Design review of a nanobody against a Rhodococcus nitrite reductase small subunit

The target was the nitrite reductase (NAD(P)H) small subunit from an unclassified Rhodococcus: MSVIDVRIAKLASERLEWTSVCSLSHLITGRGVAVLRSGEQGALFGLVDGTLRAVSNFDLYGCAAVISRGLVGDRKGEPIVLSPFLKQAFSLIDGRALDDESVSLPVYEVYVWAGVVQVRSTGCVVETAS

The starting nanobody, numbered sequentially along its chain, was: QVQLVESGGGLVQAGGSLRLSCAASGRTFSINEMGWFRQAPGKERDIVAAIRWGDGSTYYADSVKGRFTISRDNAKNTVYLQMNSLKPEDTAVYYCNALWRPGGGISSYASWGQGTQVTVSS

Co-folded model of the target and the binder:
Amino acid sequence: MSVIDVRIAKLASERLEWTSVCSLSHLITGRGVAVLRSGEQGALFGLVDGTLRAVSNFDLYGCAAVISRGLVGDRKGEPIVLSPFLKQAFSLIDGRALDDESVSLPVYEVYVWAGVVQVRSTGCVVETAS
Amino acid sequence: QVQLVESGGGLVQAGGSLRLSCAASGRTFSINEMGWFRQAPGKERDIVAAIRWGDGSTYYADSVKGRFTISRDNAKNTVYLQMNSLKPEDTAVYYCNALWRPGGGISSYASWGQGTQVTVSS
Repeated sequence: MSVIDVRIAKLASERLEWTSVCSLSHLITGRGVAVLRSGEQGALFGLVDGTLRAVSNFDLYGCAAVISRGLVGDRKGEPIVLSPFLKQAFSLIDGRALDDESVSLPVYEVYVWAGVVQVRSTGCVVETAS
Repeated sequence: QVQLVESGGGLVQAGGSLRLSCAASGRTFSINEMGWFRQAPGKERDIVAAIRWGDGSTYYADSVKGRFTISRDNAKNTVYLQMNSLKPEDTAVYYCNALWRPGGGISSYASWGQGTQVTVSS
């Protein structure tokens, strides 16, 4: 295994690892929290129905990491966040931009243990060597 | 949607004991963890104890280790917090919490109870 192969495997493994990002009690319903994970910034939300969702904090339209500051709402019952810059709506379920099929935010898995919120990248697309 | 009802709080003298109960109802089949938090006046809500549904692993805050015991009754979807050797600093509103993930989903869900007051007098 080359030095480059070892580095690639380590980075892929780090994507699939759970990262502790905040206390559950610090989430305020309807407000986003910016979180950092392996050099990536996420936006974590606690919703009114108890759902915990996390997406990328980076708004491609505004070229800035601001999604956690967006306005939480719904569109026909689907939870969304409106980016603060251009009022683009992104689904908090799958990350898609509701008005532009070609754009989506990465979505993170959310797990909680003993009052600590943890996130990781969804692992179904990227696997280590099989 | 999971609804939680706490009971068992009250007034007790220092050194005494109380047992809290939290019954879960609704969509309980996906519960991964239940636990207890507490919030004293002017303080943040802090974790007290938790129990994982899969393997029964427990967690205790350092301030309660050896005095509090969390347990569960899976048939009733209920958790208990046995609180022994109570101190005035244990005075707080105690909240039950349940965490659940519907099958295969990447979302986590958190449900909170309304809280039950525990007051420990000296």

All structures here were predicted, and every verdict on binding was computed from them rather than measured.

The first step was A50F in CDR2, where the binder's Ala50 rested against target Trp113 and Ala114. Predicted binding deteriorated sharply, and the starting design was retained. The variant could not be placed reliably on the target. A phenyl ring probably needed more room than was available where a methyl group had fitted.

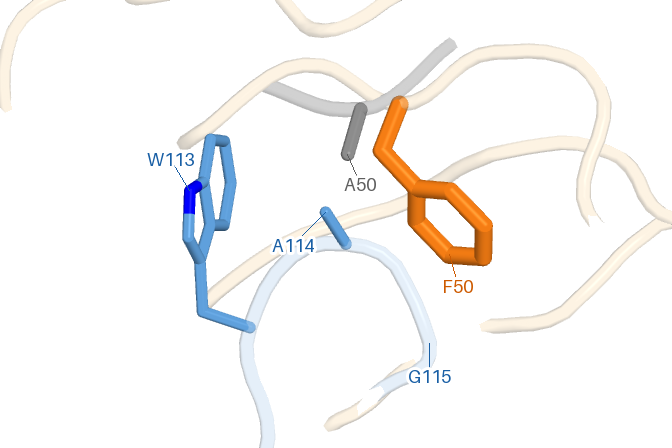
A50F beside target Trp113, Ala114 and Gly115, with the old side chain in gray, the new one in orange and target residues in blue. The close-ups each come from a single predicted structure, whose polar contacts are dashed; only those that persist from model to model count as bonds in the text.

The next step, N97D, changed a CDR3 asparagine that only grazed target Leu24. Predicted affinity was severely compromised, and the change was dropped. No dependable model of the complex emerged. Aspartate is nearly the same size as asparagine, so the likely cost was a negative charge near a hydrophobic side chain, or the loss of the amide's hydrogen-bond donor.

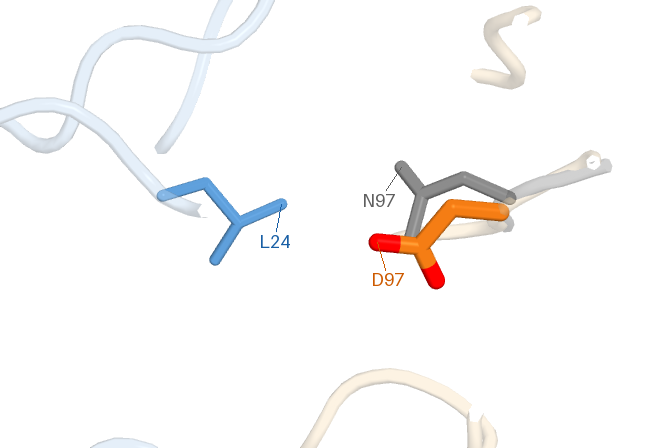
N97D near target Leu24, with the variant laid onto the earlier design's pose.

I106L and A110P were then made together in CDR3. Binder Ile106 lay against target Arg53, Val107, Glu109 and Thr122 and shared a backbone hydrogen bond with target Val110, while binder Ala110 shared one with target Gly50. The variant was predicted to hold the target far more loosely than the starting design did, and its placement was uncertain. Proline lacks a backbone NH and may have broken the pairing with Gly50, but neither change was tested alone.

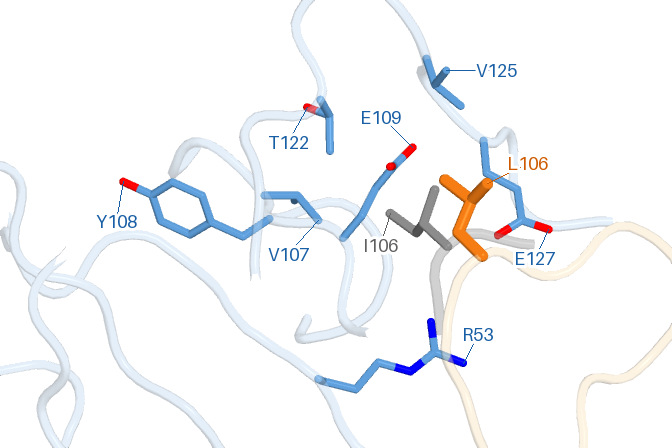
I106L among target Arg53, Val107, Glu109 and Thr122.

S108Y replaced a CDR3 serine that paired its backbone with target Leu52, hydrogen-bonded to the backbone of target Val110 and touched both residues. The computed strength of binding shrank, so serine stayed. The ring may have been hard to accommodate in the loop as it then stood, though there was no trustworthy structure to confirm this.

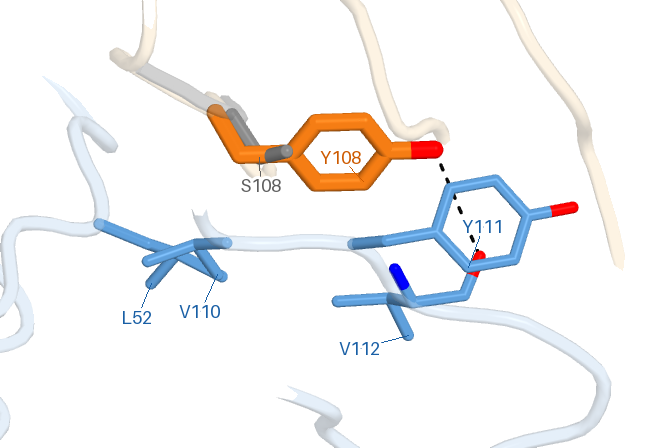
S108Y beside target Leu52, Val110, Tyr111 and Val112.

The next step combined S57N in CDR2 with Y109D in CDR3. Binder Ser57 brushed target Trp113, and binder Tyr109 lay on target Gly50 and Thr51. The variant was dropped, as it was predicted to bind far worse. It gave no reliable pose. Replacing a packed ring with a short, charged side chain was a plausible cause, but a contribution from S57N could not be excluded.

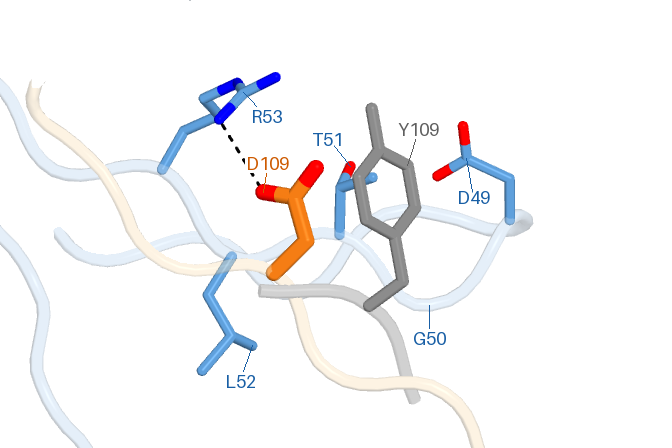
Y109D beside the target stretch from Asp49 to Arg53.

Y109I changed that same tyrosine over target Gly50 and Thr51, this time alone. Relative to the starting design, predicted binding improved greatly, and the variant became the best design so far. Ile109 touched the same target residues, while neighbouring binder Ser108 stopped packing against target Leu52 and Val110. The contacts alone did not explain the gain. A compact, beta-branched side chain may have fitted the surface better, or favored the extended backbone that paired with the target strand.

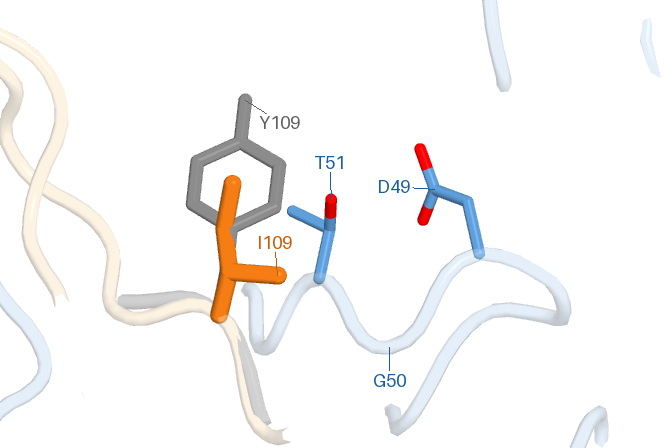
Y109I beside target Asp49, Gly50 and Thr51.

On that background came S57K and L99I. Ser57 in CDR2 had marginal contact with target Trp113, and Leu99 in CDR3 sat against target Val112. Modelled binding improved, and both changes were carried forward. Lys57 now packed against Trp113 and Ile99 stayed on Val112, although binder Arg52 lost its hydrogen bond to target Tyr111. The longer lysine could have helped by covering the indole ring, or isoleucine by fitting the valine better; the step did not separate them.

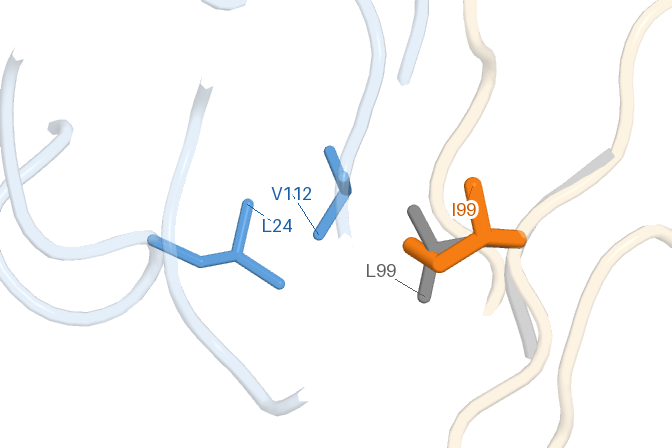
L99I beside target Leu24 and Val112.

E33Q removed the charge from a CDR1 glutamate that lay against target Trp113 and hydrogen-bonded to the backbone of target Ala114. Predicted affinity was essentially unaltered, and Glu33 was kept. Gln33 preserved both contacts and added a hydrogen bond to the backbone of target Val112. Binder Asn32 also gained packing and a hydrogen bond with target Tyr111, and binder Arg101 bonded to the backbone of target Val110. The charge appeared dispensable, and the extra contacts brought no evident benefit.

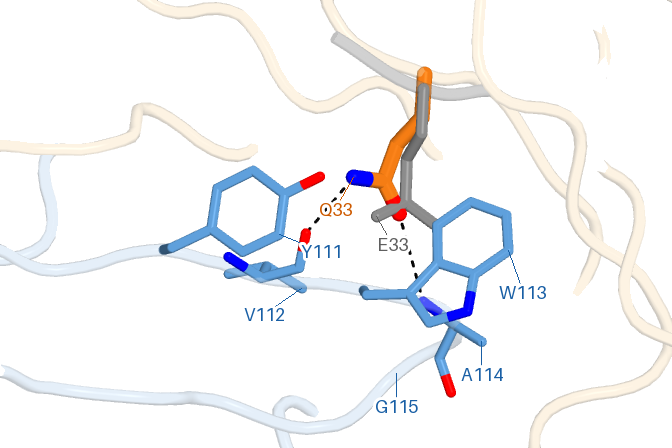
E33Q beside the target stretch from Tyr111 to Gly115.

T58L changed a CDR2 threonine that scarcely reached target Trp113. The binder was expected to hold on about as tightly as the best design so far, and the change was not adopted. Leucine made equally little contact, which suggested that added hydrophobic bulk here had little to act on.

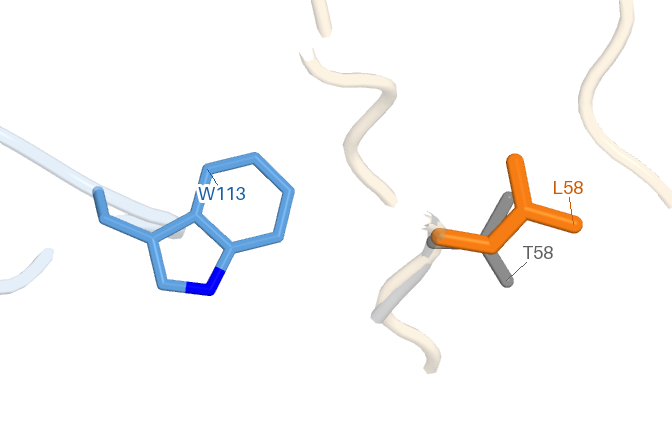
T58L near target Trp113.

S108L returned to the CDR3 serine, which at this point made hydrogen bonds to the backbones of target Leu52 and Val110. The predicted strength of binding grew, and Leu108 joined the best design so far. It kept the backbone pairing with Leu52, gave up the bond to Val110 and packed against target Tyr111. Elsewhere, binder Phe37 and Arg45 gained packing on target Ser25, binder Arg52 recovered its bond to Tyr111, and binder Ile106 lost its backbone bond to Val110. Hydrophobic contact with the tyrosine ring, along with these adjustments, probably outweighed the lost hydrogen bonds.

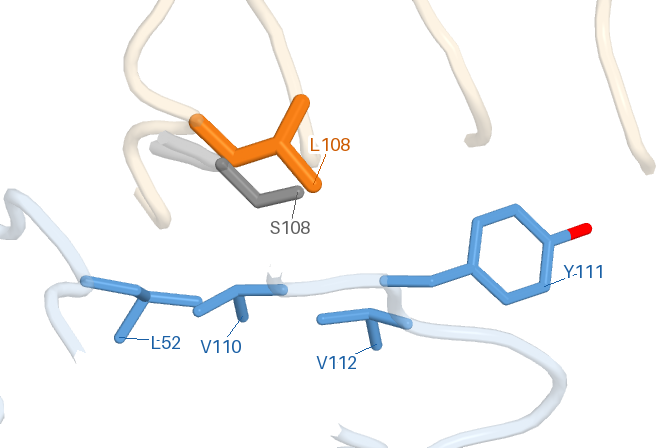
S108L beside target Leu52, Val110, Tyr111 and Val112.

E33Q was tried again with Leu108 in place, binder Glu33 still touching target Trp113 and bonding to the Ala114 backbone. The prediction showed no real gain or loss, so glutamate remained. Glutamine again kept those contacts and reached the backbone of target Val112, while the bond from binder Arg52 to target Tyr111 disappeared. The similarly shaped amide and acid seemed interchangeable in both backgrounds.

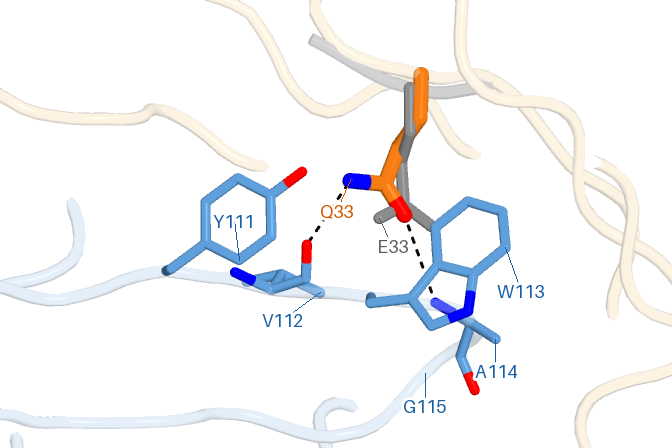
E33Q in the Leu108 background, beside target Tyr111, Val112, Trp113 and Ala114.

I99V shortened the CDR3 side chain resting on target Val112. Relative to the best design so far, computed binding was about unchanged, and Ile99 stayed. Valine still reached Val112, binder Glu33 gained a hydrogen bond to the backbone of target Gly115, and binder Ala50 lost contact with target Trp113. The smaller branched side chain was apparently enough for this patch.

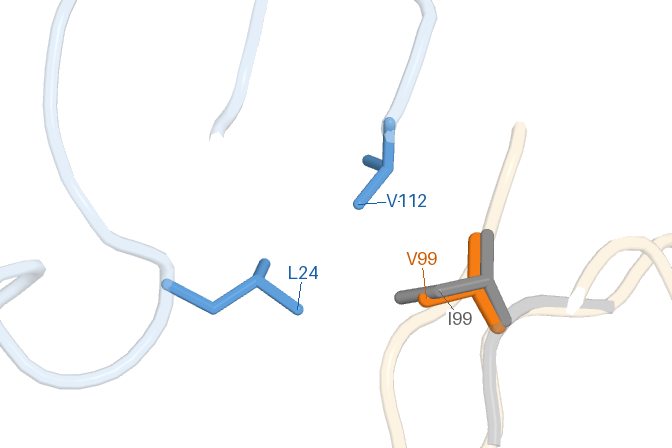
I99V beside target Leu24 and Val112.

T58E and Y59H were paired in CDR2, where Thr58 skimmed target Trp113 and Tyr59 lay against target Trp113 and Ala114. Predicted binding remained comparable, and neither change was taken up. Glu58 stayed peripheral and His59 touched the same residues as tyrosine had, suggesting that another flat ring could serve there.

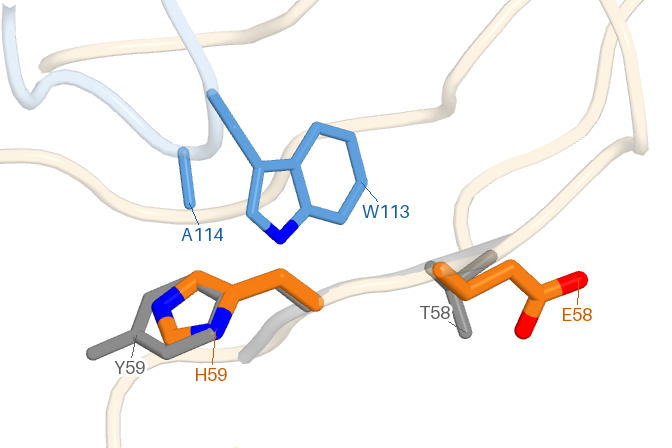
Y59H and T58E near target Trp113 and Ala114.

E33I put a branched hydrocarbon in place of the CDR1 glutamate that contacted target Trp113 and the Ala114 backbone. Modelled affinity was badly compromised, and the change was rejected. No convincing complex was obtained. Unlike glutamate and glutamine, isoleucine cannot make side-chain hydrogen bonds, so it may have left the target backbone without a partner.

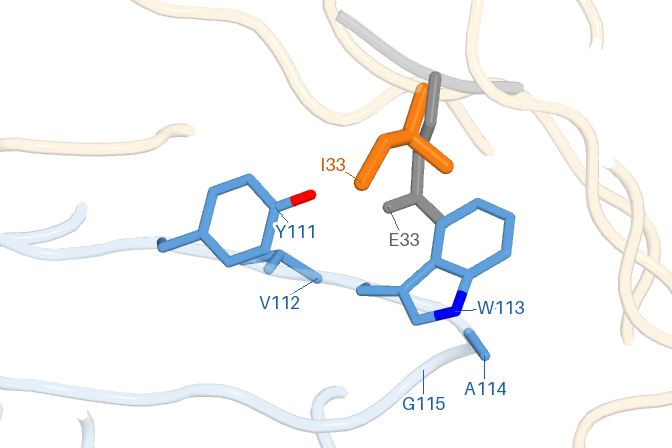
E33I laid onto the earlier design's pose, beside target Tyr111 to Gly115.

E33A cut the same glutamate back to a methyl group. The binder was predicted to hold on far more loosely than the best design so far, and Glu33 again stayed. This variant also lacked a reliable pose. Since alanine was unlikely to clash, the results at this position together pointed to a need for reach and a polar tip.

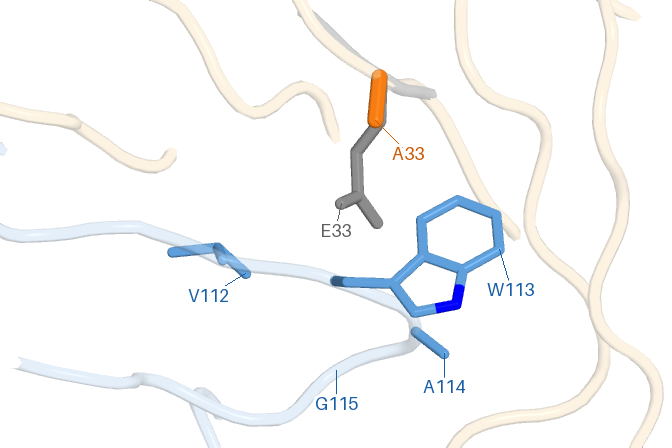
E33A laid onto the earlier design's pose, beside target Val112 to Gly115.

N97Y and L108Y were made together in CDR3. Binder Asn97 was just within reach of target Leu24, while binder Leu108 paired with the backbone of target Leu52 and lay against target Tyr111. The predicted strength of binding persisted at about the same level, and the pair was not kept. Tyr97 packed against target Leu24 and Gly115 and hydrogen-bonded to the Gly115 backbone, and Tyr108 retained the leucine's contacts. Binder Glu33 also bonded to the Gly115 backbone and binder Ile99 reached Leu24, while binder Ala50 came away from target Trp113. Tyrosine at binder position 108 had been unfavorable in the starting design, so its effect probably depended on the surrounding changes, possibly including compensation by Tyr97.

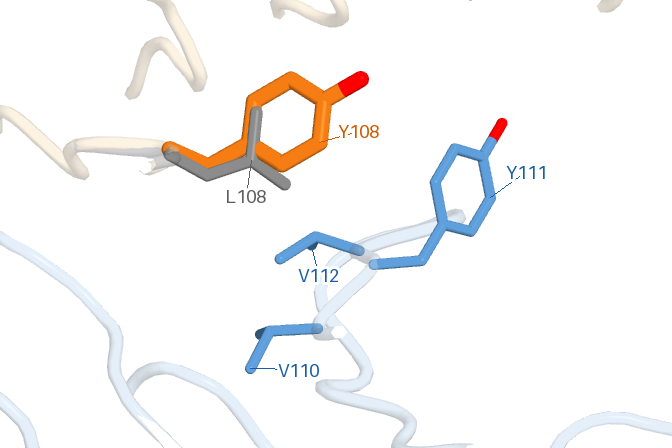
L108Y beside target Val110, Tyr111 and Val112.

The best design overall carried S57K, L99I, S108L and Y109I. It had a confidently modelled interface and was predicted to bind far better than the starting nanobody. Its sequence was: QVQLVESGGGLVQAGGSLRLSCAASGRTFSINEMGWFRQAPGKERDIVAAIRWGDGKTYYADSVKGRFTISRDNAKNTVYLQMNSLKPEDTAVYYCNAIWRPGGGISLIASWGQGTQVTVSS

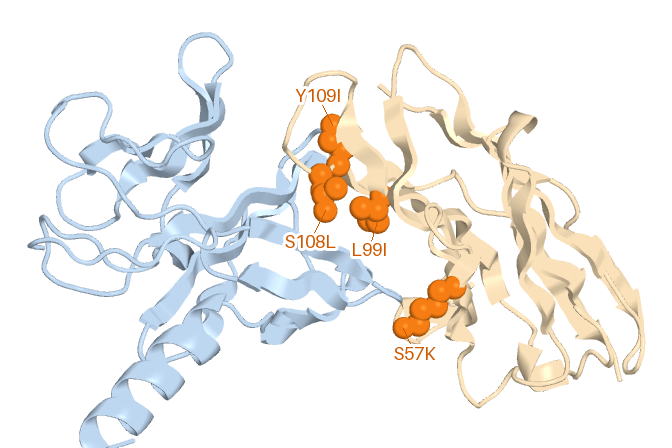
The final complex, with the target in pale blue, the binder in pale orange and the side chains that differ from the start as orange spheres.

The predictions favored a binder whose CDR3 backbone, at positions 108 and 110, paired with target Leu52 and Gly50, with aliphatic side chains along that stretch. Binder Ile109 over target Gly50 and Thr51 gave the largest predicted gain, and binder Leu108 against target Tyr111 gave another. Isoleucine or valine at binder position 99 suited target Val112.

They also favored surrounding target Trp113 and Ala114 with a hydrogen-bonding glutamate or glutamine at binder position 33, a small residue at 50 and a ring at 59. Binder Arg52 and Lys57 added cover on Trp113, though the former was never varied and the latter was introduced only alongside Ile99. Position 58 tolerated both replacements tried. Framework Phe37, Glu44, Arg45 and Trp112 met the target helix from Leu24 to His26, and framework Ile47 met Ala114, but none of these was tested.

The predictions argued against a bulky ring at binder position 50, aspartate at 97 and nonpolar residues at 33. Aspartate at 109 and proline at 110 were also suspect, although each was seen only in a pair of changes.